A helical minibinder against a bacterial protein-tyrosine-phosphatase

The starting design was a 65-residue minibinder that laid two helices across a helix and its flanking loops on a bacterial protein-tyrosine-phosphatase. All structures and effects on binding described here were computed, not measured.

Target sequence: MNTKPIRLLFLCTGNSCRSIMAEAITNHYSNGRHLAFSAGSFPTGNIHPKAIETLTNHGIKPNAPRSKSWNEFKSESIDLVITVCDQAARESCPIFPGHPKKLHWSIPDPAKAEGSEMEINAAFEEVFNQLKQRIEKELLS

Starting binder: SPSLEEQYEMIRRELYARYRDAQAIQAKGGELSEADRARIERANRDLHYLYEEMYDIKEAMQAQQ

A model of the two together, with the target as the first chain:
Amino acid sequence: MNTKPIRLLFLCTGNSCRSIMAEAITNHYSNGRHLAFSAGSFPTGNIHPKAIETLTNHGIKPNAPRSKSWNEFKSESIDLVITVCDQAARESCPIFPGHPKKLHWSIPDPAKAEGSEMEINAAFEEVFNQLKQRIEKELLS
Amino acid sequence: SPSLEEQYEMIRRELYARYRDAQAIQAKGGELSEADRARIERANRDLHYLYEEMYDIKEAMQAQQ
């Protein structure tokens, strides 16, 4: 039986770290049951290299990842919207067709990490782990 | 010929350089010129290629282990 995947939209202000990782993690582990996208309210236009590096270290290859505006999804059929940073949850996001369900995950911003290269890498790894645990528990189970 | 580890580090350095250049343009704020938007688009295409290359090199490194 062919069923349409559950369409997920991860939102964060910049769409450069957390939402990019969440999109890639979900698509990698969903086994086709979910189709994840990501967007931002004020996209930076570029993906943080450590987000890609962290995914690569876990064997996850994002599919054509791009920092993009949530306005690109105004006409899209989305089943679930998940904000992954507190700022995006406070922002006035567009009305999406079908009135998708909404969730919020408060995930720390790894791009704000300071310290040695090792400490910054650890911050990205921690965010990856938090996202993966949330995705596994709340979406894939 | 550089080792896979050296190739990975070269790609990583290039990624950071391209990312920093794009961030500098974005940091101007406000309305970006047509030229600045074109530069960001080019940087995004370059970054996408480098992401693919980084993944391929890492995969090859893991296959040797």
């Amino acid at each position: 039986m062919n069923t349409k995947p559950i369409r997920l939209l991860f939102l964060c202000t910049g769409n450069s770290c957390r939402s990019i990782m969440a999109e890639a993690i979900t698509n990698h582990y969903s086994n086709g049951r979910h189709l994840a996208f990501s967007a931002g309210s004020f996209p930076t236009g570029n993906i943080h290299p450590k987000a890609i590096e962290t995914l690569t270290n876990h064997g996850i290859k994002p599919n054509a990842p791009r920092s993009k505006s949530w306005n690109e999804f105004k006409s899209e059929s989305i089943d679930l919207v998940i904000t992954v940073c507190d700022q995006a949850a406070r922002e006035s996001c567009p009305i999406f067709p079908g009135h998708p369900k909404k969730l919020h995950w408060s995930i720390p911003d790894p791009a704000k990490a300071e310290g040695s290269e090792m400490e910054i890498n650890a911050a990205f790894e921690e965010v990856f782990n938090q996202l993966k645990q949330r995705i596994e528990k709340e979406l894939l189970s | 010929s550089p080792s896979l580890e050296e190739q990975y580090e070269m790609i990583r350095r290039e990624l950071y350089a391209r990312y920093r250049d794009a961030q500098a343009i974005q940091a101007k704020g406000g309305e970006l010129s047509e030229a600045d938007r074109a530069r960001i688009e080019r940087a995004n295409r370059d970054l996408h290629y480098l992401y693919e290359e980084m993944y391929d090199i890492k995969e090859a490194m893991q296959a040797q282990q």

On the binder's first helix, Leu15, Tyr16 and Tyr19 gathered around target Pro49, while Arg12 formed salt bridges with target Glu53 and Glu117. On its second helix, Tyr51 lay against target Ile47 and Ile52, and Tyr55 against target Thr56, Ile60 and Lys61. Binder Gln26 and Asn44 hydrogen-bonded to the target's Thr44–Asn46 loop. Each round made one or more swaps in the parent, the best design up to that point.

1. Q26Y/E52Y/M54Y/K58L reduced predicted binding. In the parent, binder Gln26 had hydrogen-bonded to the backbone of target Thr44, Glu52 had paired with target Lys61, Met54 had rested on target Glu53, and Lys58 had hydrogen-bonded to target Asn57. The variant could not be placed reliably, so the removal of polar partners was only a possible cause. The starting design remained the parent.

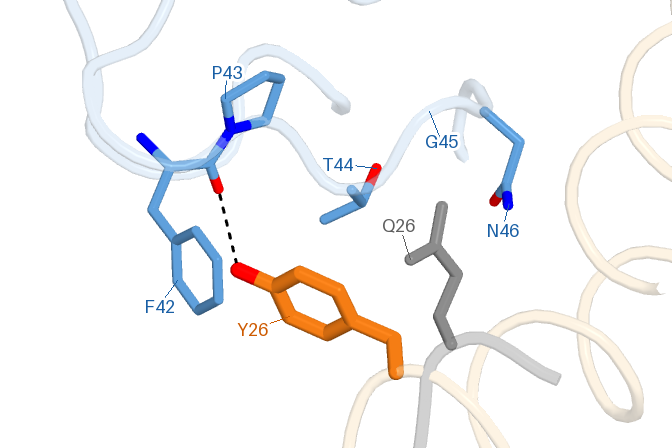
Q26Y beside target Phe42 to Asn46, with the old side chain gray, the new one orange and the target's residues blue. Here and below, any dashes link polar atoms that lie close in one sampled model; the description keeps to bonds found in a majority of the models.

2. R12N/M54L was predicted to be harmful and was dropped. A short, neutral asparagine could not reproduce the salt bridges from binder Arg12 to target Glu53 and Glu117. That was a plausible cost, but the bound arrangement was uncertain, and the leucine's share could not be separated.

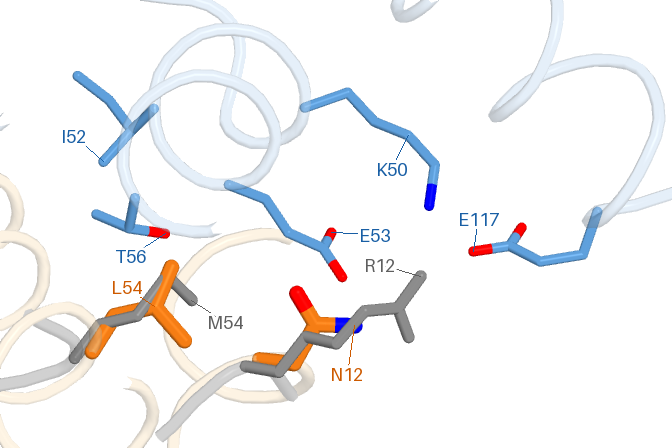
R12N/M54L with target Lys50, Glu53, Thr56 and Glu117.

3. With L15I, predicted binding was greatly improved. Isoleucine sat against target Pro49 as leucine had, while binder Tyr51 shifted its packing from target Ile47 to that same proline. Branching closer to the backbone may have tightened the nonpolar cluster around the ring, although so modest a change in contacts hardly explained the size of the gain. This variant became the parent.

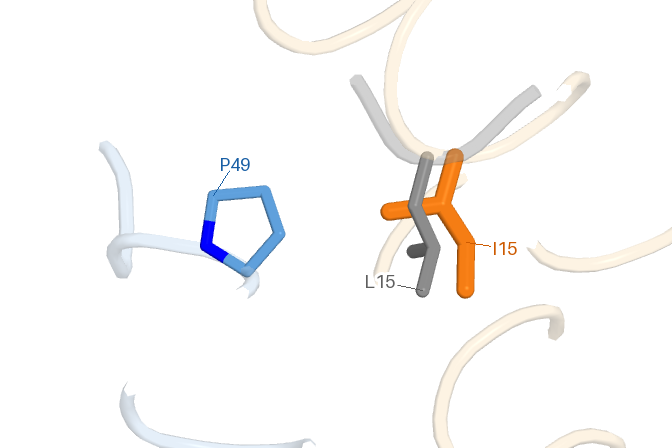
L15I next to target Pro49.

4. E52L/Y55F left predicted binding essentially unchanged. On the second helix, binder Leu52 gave up the salt bridge to target Lys61 and only grazed that loop, while Phe55 kept the tyrosine's contacts and added target Gly59 and Pro62. Binder Tyr51 also reached Pro62 but lost its hold on target Ile47 and Pro49. Gains and losses may have cancelled, and the parent was kept.

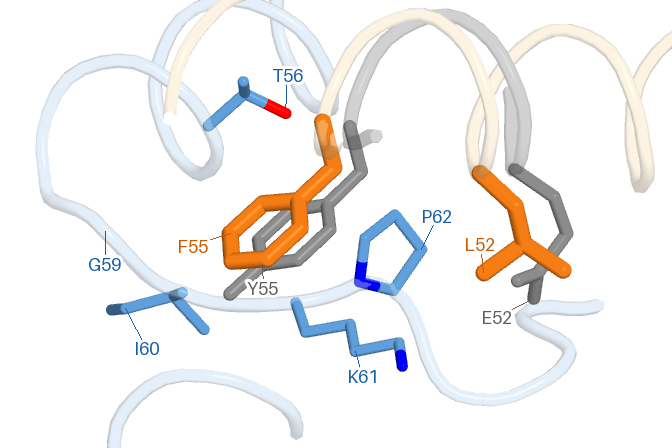
E52L/Y55F with target Thr56 and Gly59 to Pro62.

5. Y8R/N44K sharply reduced predicted binding and was discarded. Binder Tyr8 had hydrogen-bonded to target Glu53, but arginine found no lasting partner despite its complementary charge. Binder Lys44 leaned on target Gly45 without the asparagine's backbone hydrogen bond. Either loss could have mattered.

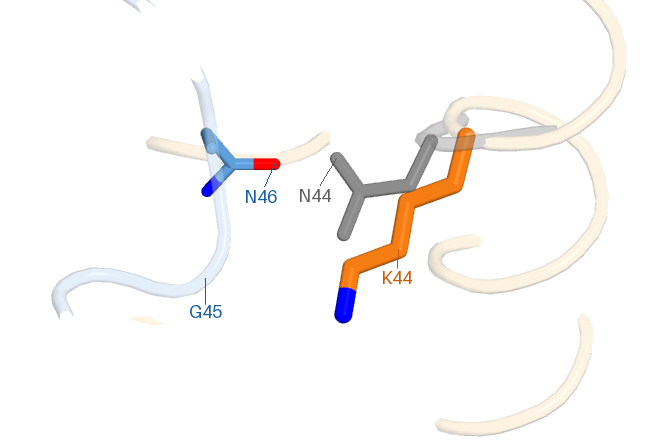
N44K beside target Gly45 and Asn46.

6. Q23G/Q26T was predicted to be very harmful, and the parent stood. Binder Gln26 had hydrogen-bonded to target Asn46 and the backbone of target Thr44, which the shorter threonine scarcely reached. Binder position 23 stayed marginal to the interface, though glycine there may have destabilized the first helix.

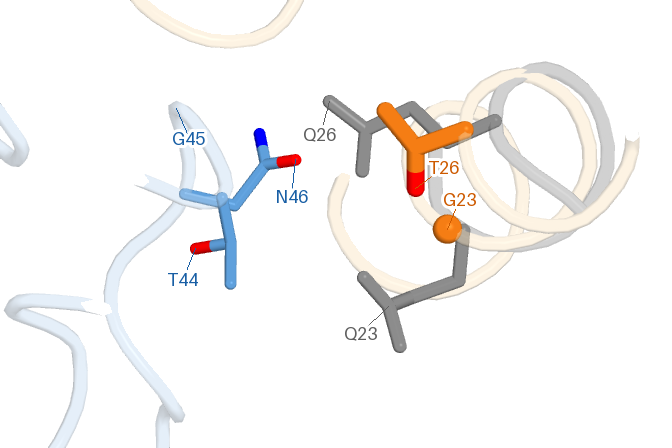
Q23G/Q26T with target Thr44, Gly45 and Asn46.

7. I25L/E52L/M54L/Y55F improved predicted binding, and all four swaps were carried forward. Binder Leu52 now packed against target Lys61 and Pro62, and Phe55 spread over target Thr56 and Gly59 to Pro62. Binder Leu54 touched the target more lightly than methionine had, and position 25 made no persistent contact with either residue. Since E52L/Y55F alone had changed little in round 4, I25L, M54L or both evidently contributed, perhaps by adjusting how the helices sat.

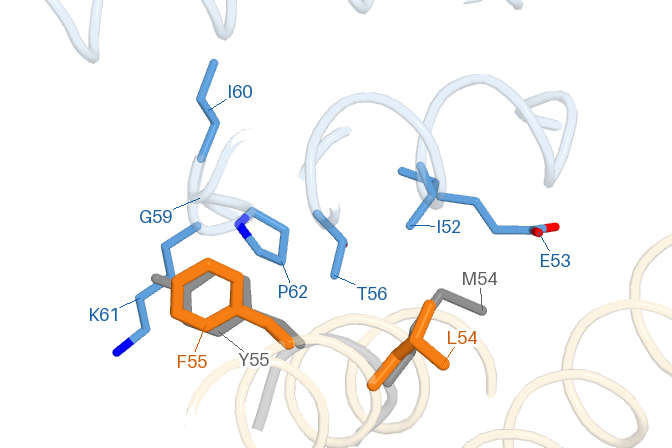
M54L/Y55F with target Ile52, Glu53, Thr56 and Gly59 to Pro62.

8. After Q26L/Y51M, predicted binding was much reduced, so neither swap was kept. Binder Tyr51 had spanned target Ile52, Pro62 and Pro65, whereas methionine reached only the isoleucine. Aromatic rings stack well on prolines, which suggested a cause. However, binder Leu26 also placed a nonpolar group beside target Thr44 and Asn46.

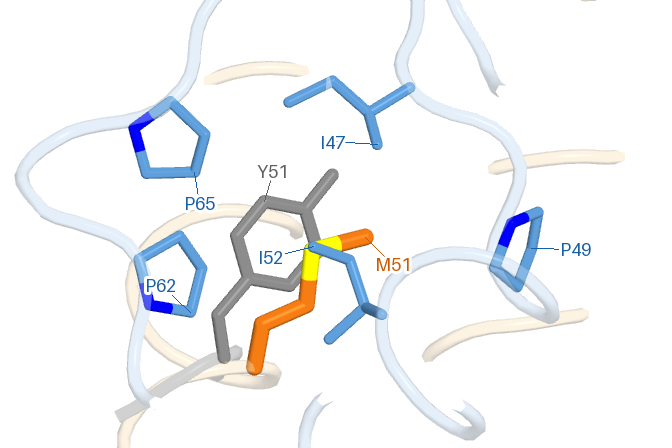
Y51M among target Ile47, Pro49, Ile52, Pro62 and Pro65.

9. Y19L was predicted to be strongly harmful and was rejected. The ring of binder Tyr19 had lain along target Asn46, Ile47, His48 and Pro49, and leucine touched only the ends of that stretch. Binder Tyr16 also lost a hydrogen bond to target Glu53. The site appeared to need a broad, flat side chain, beyond mere hydrophobicity.

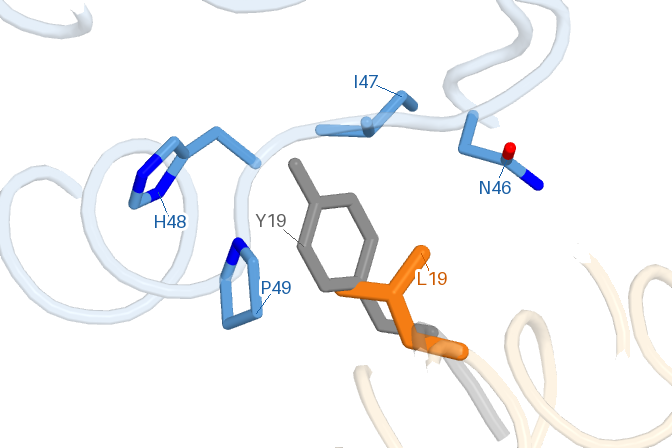
Y19L against target Asn46, Ile47, His48 and Pro49.

10. Y8R/N44M/L52V/L54K greatly reduced predicted binding, leaving the parent in place. Of the binder residues replaced, only Leu52 had been firmly in contact, against target Lys61 and Pro62. No dependable model of the complex emerged, so the loss could not be traced to any one swap.

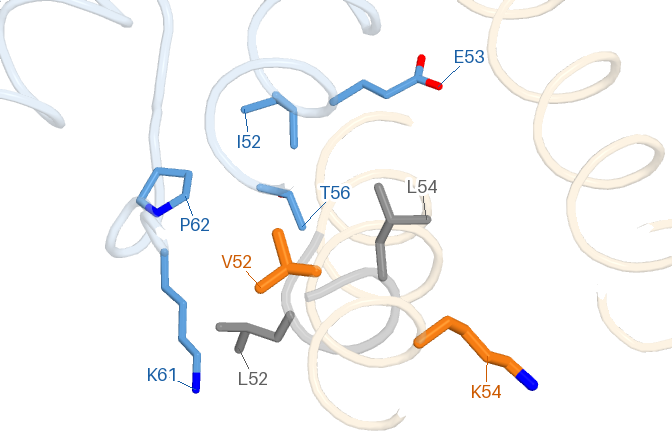
L52V/L54K with target Ile52, Glu53, Thr56, Lys61 and Pro62.

11. For N44Y, predicted binding was severely reduced, and the swap was abandoned. Binder Asn44 had only brushed target Gly45 and Asn46 in this parent, and tyrosine packed against both. Yet binder Tyr51 and Leu52 let go of target Pro62, and Tyr51 also left target Pro65. Bulk against one loop may have levered the binder away from the other.

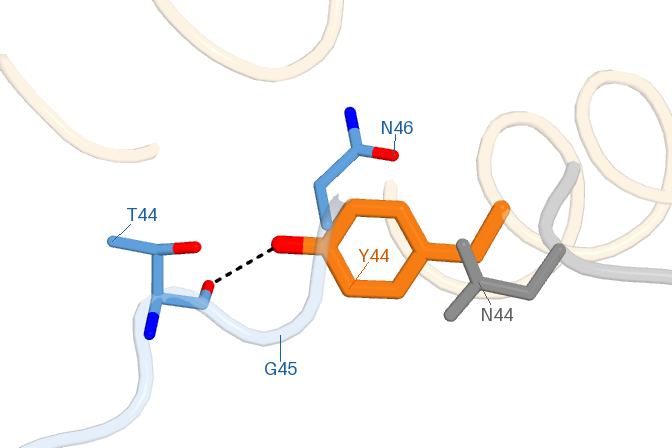
N44Y beside target Thr44, Gly45 and Asn46.

12. Q62L was predicted to be harmless, but offered no clear gain and was not adopted. Binder Gln62, near the end of the second helix, had just skimmed target Asn57, and leucine made no regular contact. Little seemed to be at stake at this edge.

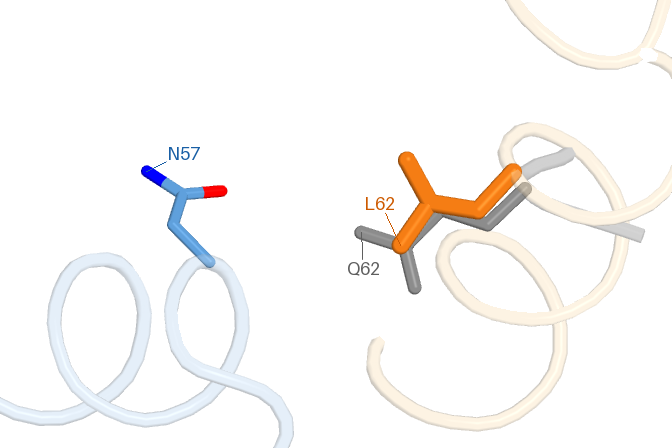
Q62L near target Asn57.

13. Y19L/Y51I reduced predicted binding by a wide margin and was set aside. It removed the binder's aromatic rings from target Asn46 to Pro49 and from target Ile52, Pro62 and Pro65. The variant's position on the target was unresolved. Y19L alone had been costly in round 9, so this result said little about isoleucine itself.

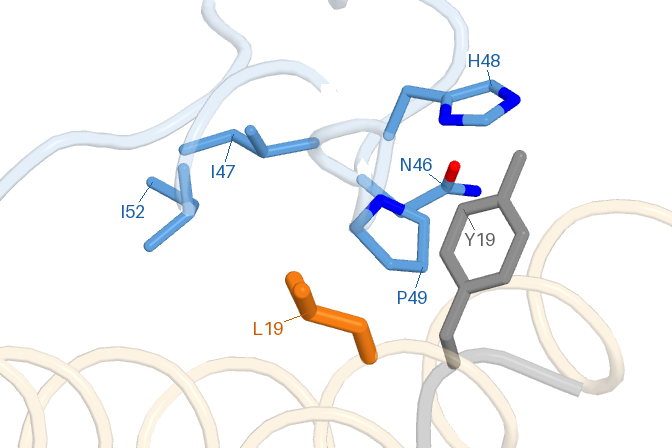
Y19L with target Asn46 to Pro49 and Ile52.

14. Y8L/Q23S/N44S/K58Y was predicted to be highly harmful, and the parent was retained. Binder Leu8 and Ser23 made no sustained contact, and Tyr58 stayed on target Thr56 but lost the lysine's hydrogen bond to target Asn57. Binder Ser44 did hydrogen-bond to target Gly45 and Asn46, but that local gain did not rescue the combination.

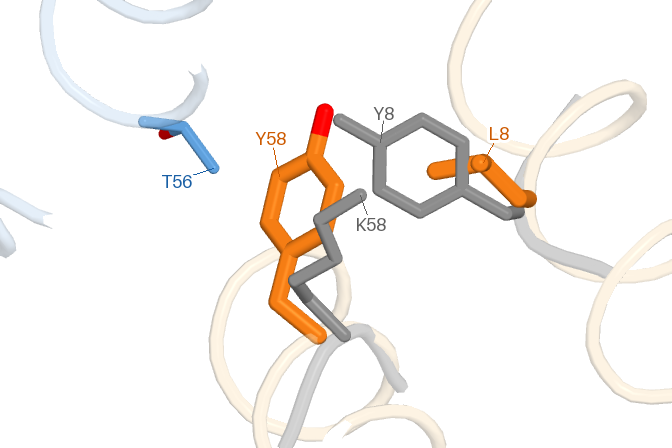
Y8L/K58Y near target Thr56, with the old binder laid onto the new pose.

15. H48F/F55I was predicted to be helpful and gave the new parent. Binder Phe48 kept the histidine's contact with target Ala64 and extended to target Arg66, whose side chain can pair well with an aromatic face. Binder Ile55 stayed on target Lys61 and Pro62 but exchanged target Thr56, Gly59 and Ile60 for Ile52 and Pro65. Binder Asn44 also regained its hydrogen bonds to target Gly45 and Asn46. A better nonpolar fit seemed likely, though neither swap was tested alone.

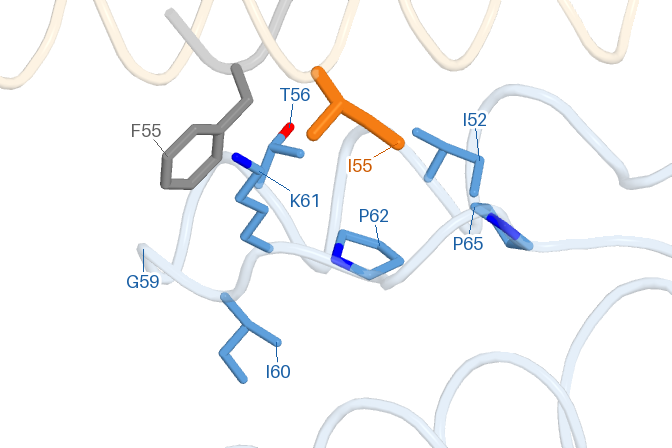
F55I among target Ile52, Thr56, Gly59 to Pro62 and Pro65.

16. With Y16W, predicted binding was about unchanged, and tyrosine was kept. Both rings covered target Pro49. Tryptophan added contact with target Lys50 while giving up the packing and hydrogen bond to target Glu53, apparently an even trade.

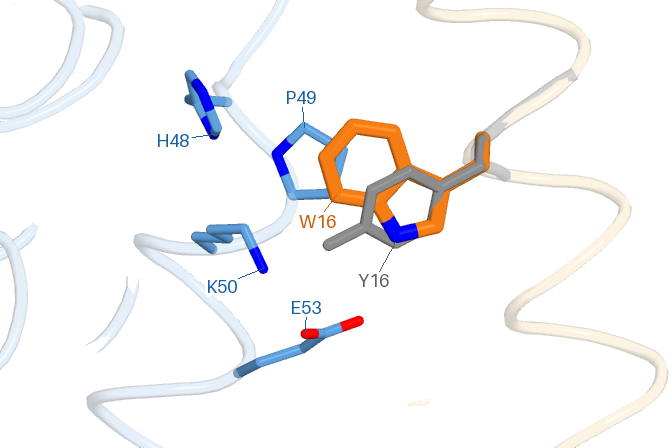
Y16W beside target His48, Pro49, Lys50 and Glu53.

17. K58M reduced predicted binding and was not taken up. Methionine rested on target Thr56 as the lysine had, but lacked the amino group that hydrogen-bonded to target Asn57. A salt bridge between binder Asp56 and target Lys61 also disappeared. The lysine's polar tip therefore seemed to matter.

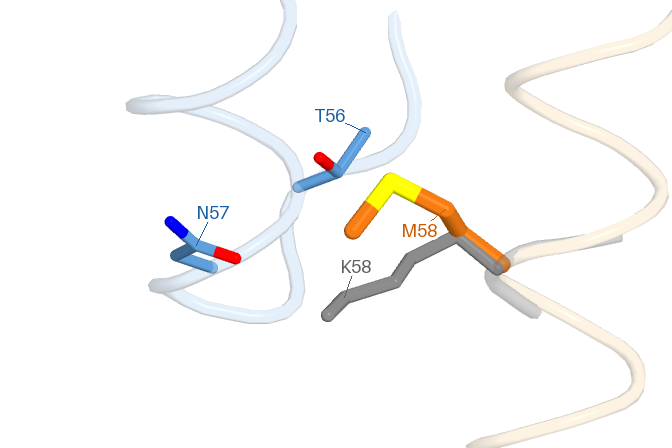
K58M with target Thr56 and Asn57.

18. R12K/Y16W/N44K/K58H left predicted binding greatly reduced and was discarded. Despite keeping the charge, binder Lys12 lost the salt bridges to target Glu53 and Glu117. Binder Lys44 lost the hydrogen bonds to target Gly45 and Asn46, and His58 the one to target Asn57. Because Y16W alone had been tolerated, the other swaps were the likelier causes.

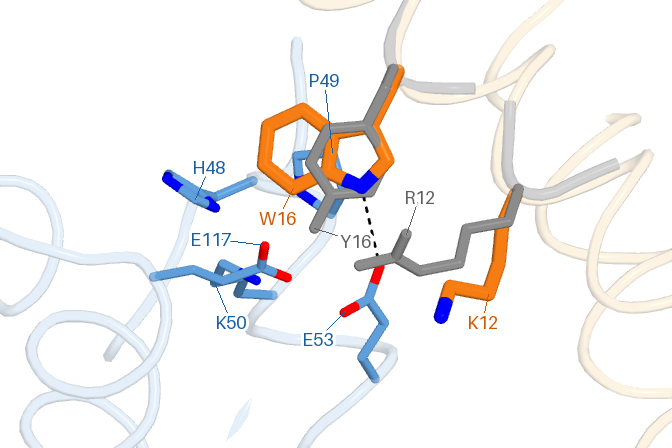
R12K/Y16W with target Pro49, Lys50, Glu53 and Glu117.

The best design overall came from round 15. It carried L15I/I25L/H48F/E52L/M54L/Y55I, its interface was modelled with confidence, and its predicted binding was greatly improved over the start.

Final binder: SPSLEEQYEMIRREIYARYRDAQALQAKGGELSEADRARIERANRDLFYLYLELIDIKEAMQAQQ

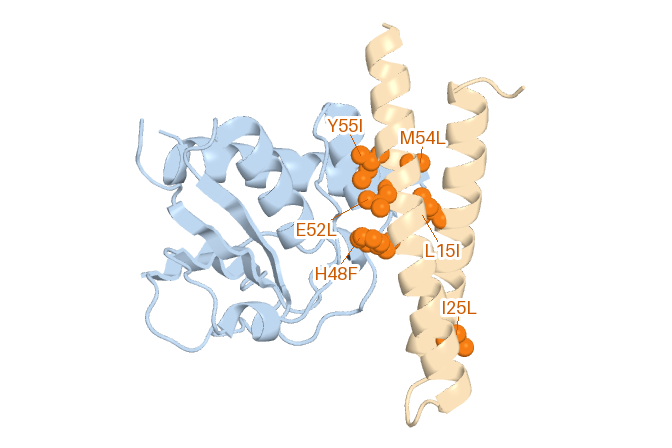
The final complex, with the target pale blue, the binder pale orange and the side chains that differ from the start as orange spheres.

The predictions favored a nonpolar cluster around target Pro49, built from binder Ile15, an aromatic ring at 16, and tyrosines at 19 and 51. Single swaps supported the choices at 15, 16 and 19, whereas the case for Tyr51 rested on combinations. Along the target's Lys61–Arg66 loop, they favored binder Phe48, Leu52 and Ile55, all introduced alongside other swaps, with binder Asp56 and Glu59 meeting the charge of target Lys61.

Around this core, the preferred designs kept polar side chains of suitable reach: binder Arg12 for target Glu53 and Glu117, the amides of binder Gln26 and Asn44 for the target's Thr44–Asn46 loop, and binder Lys58 for target Asn57. The clearest things to avoid in the binder were leucine at 19, a bulky ring at 44 and a nonpolar tip at 58. With less certainty, the predictions also argued against replacing Arg12, Gln26 or Tyr51.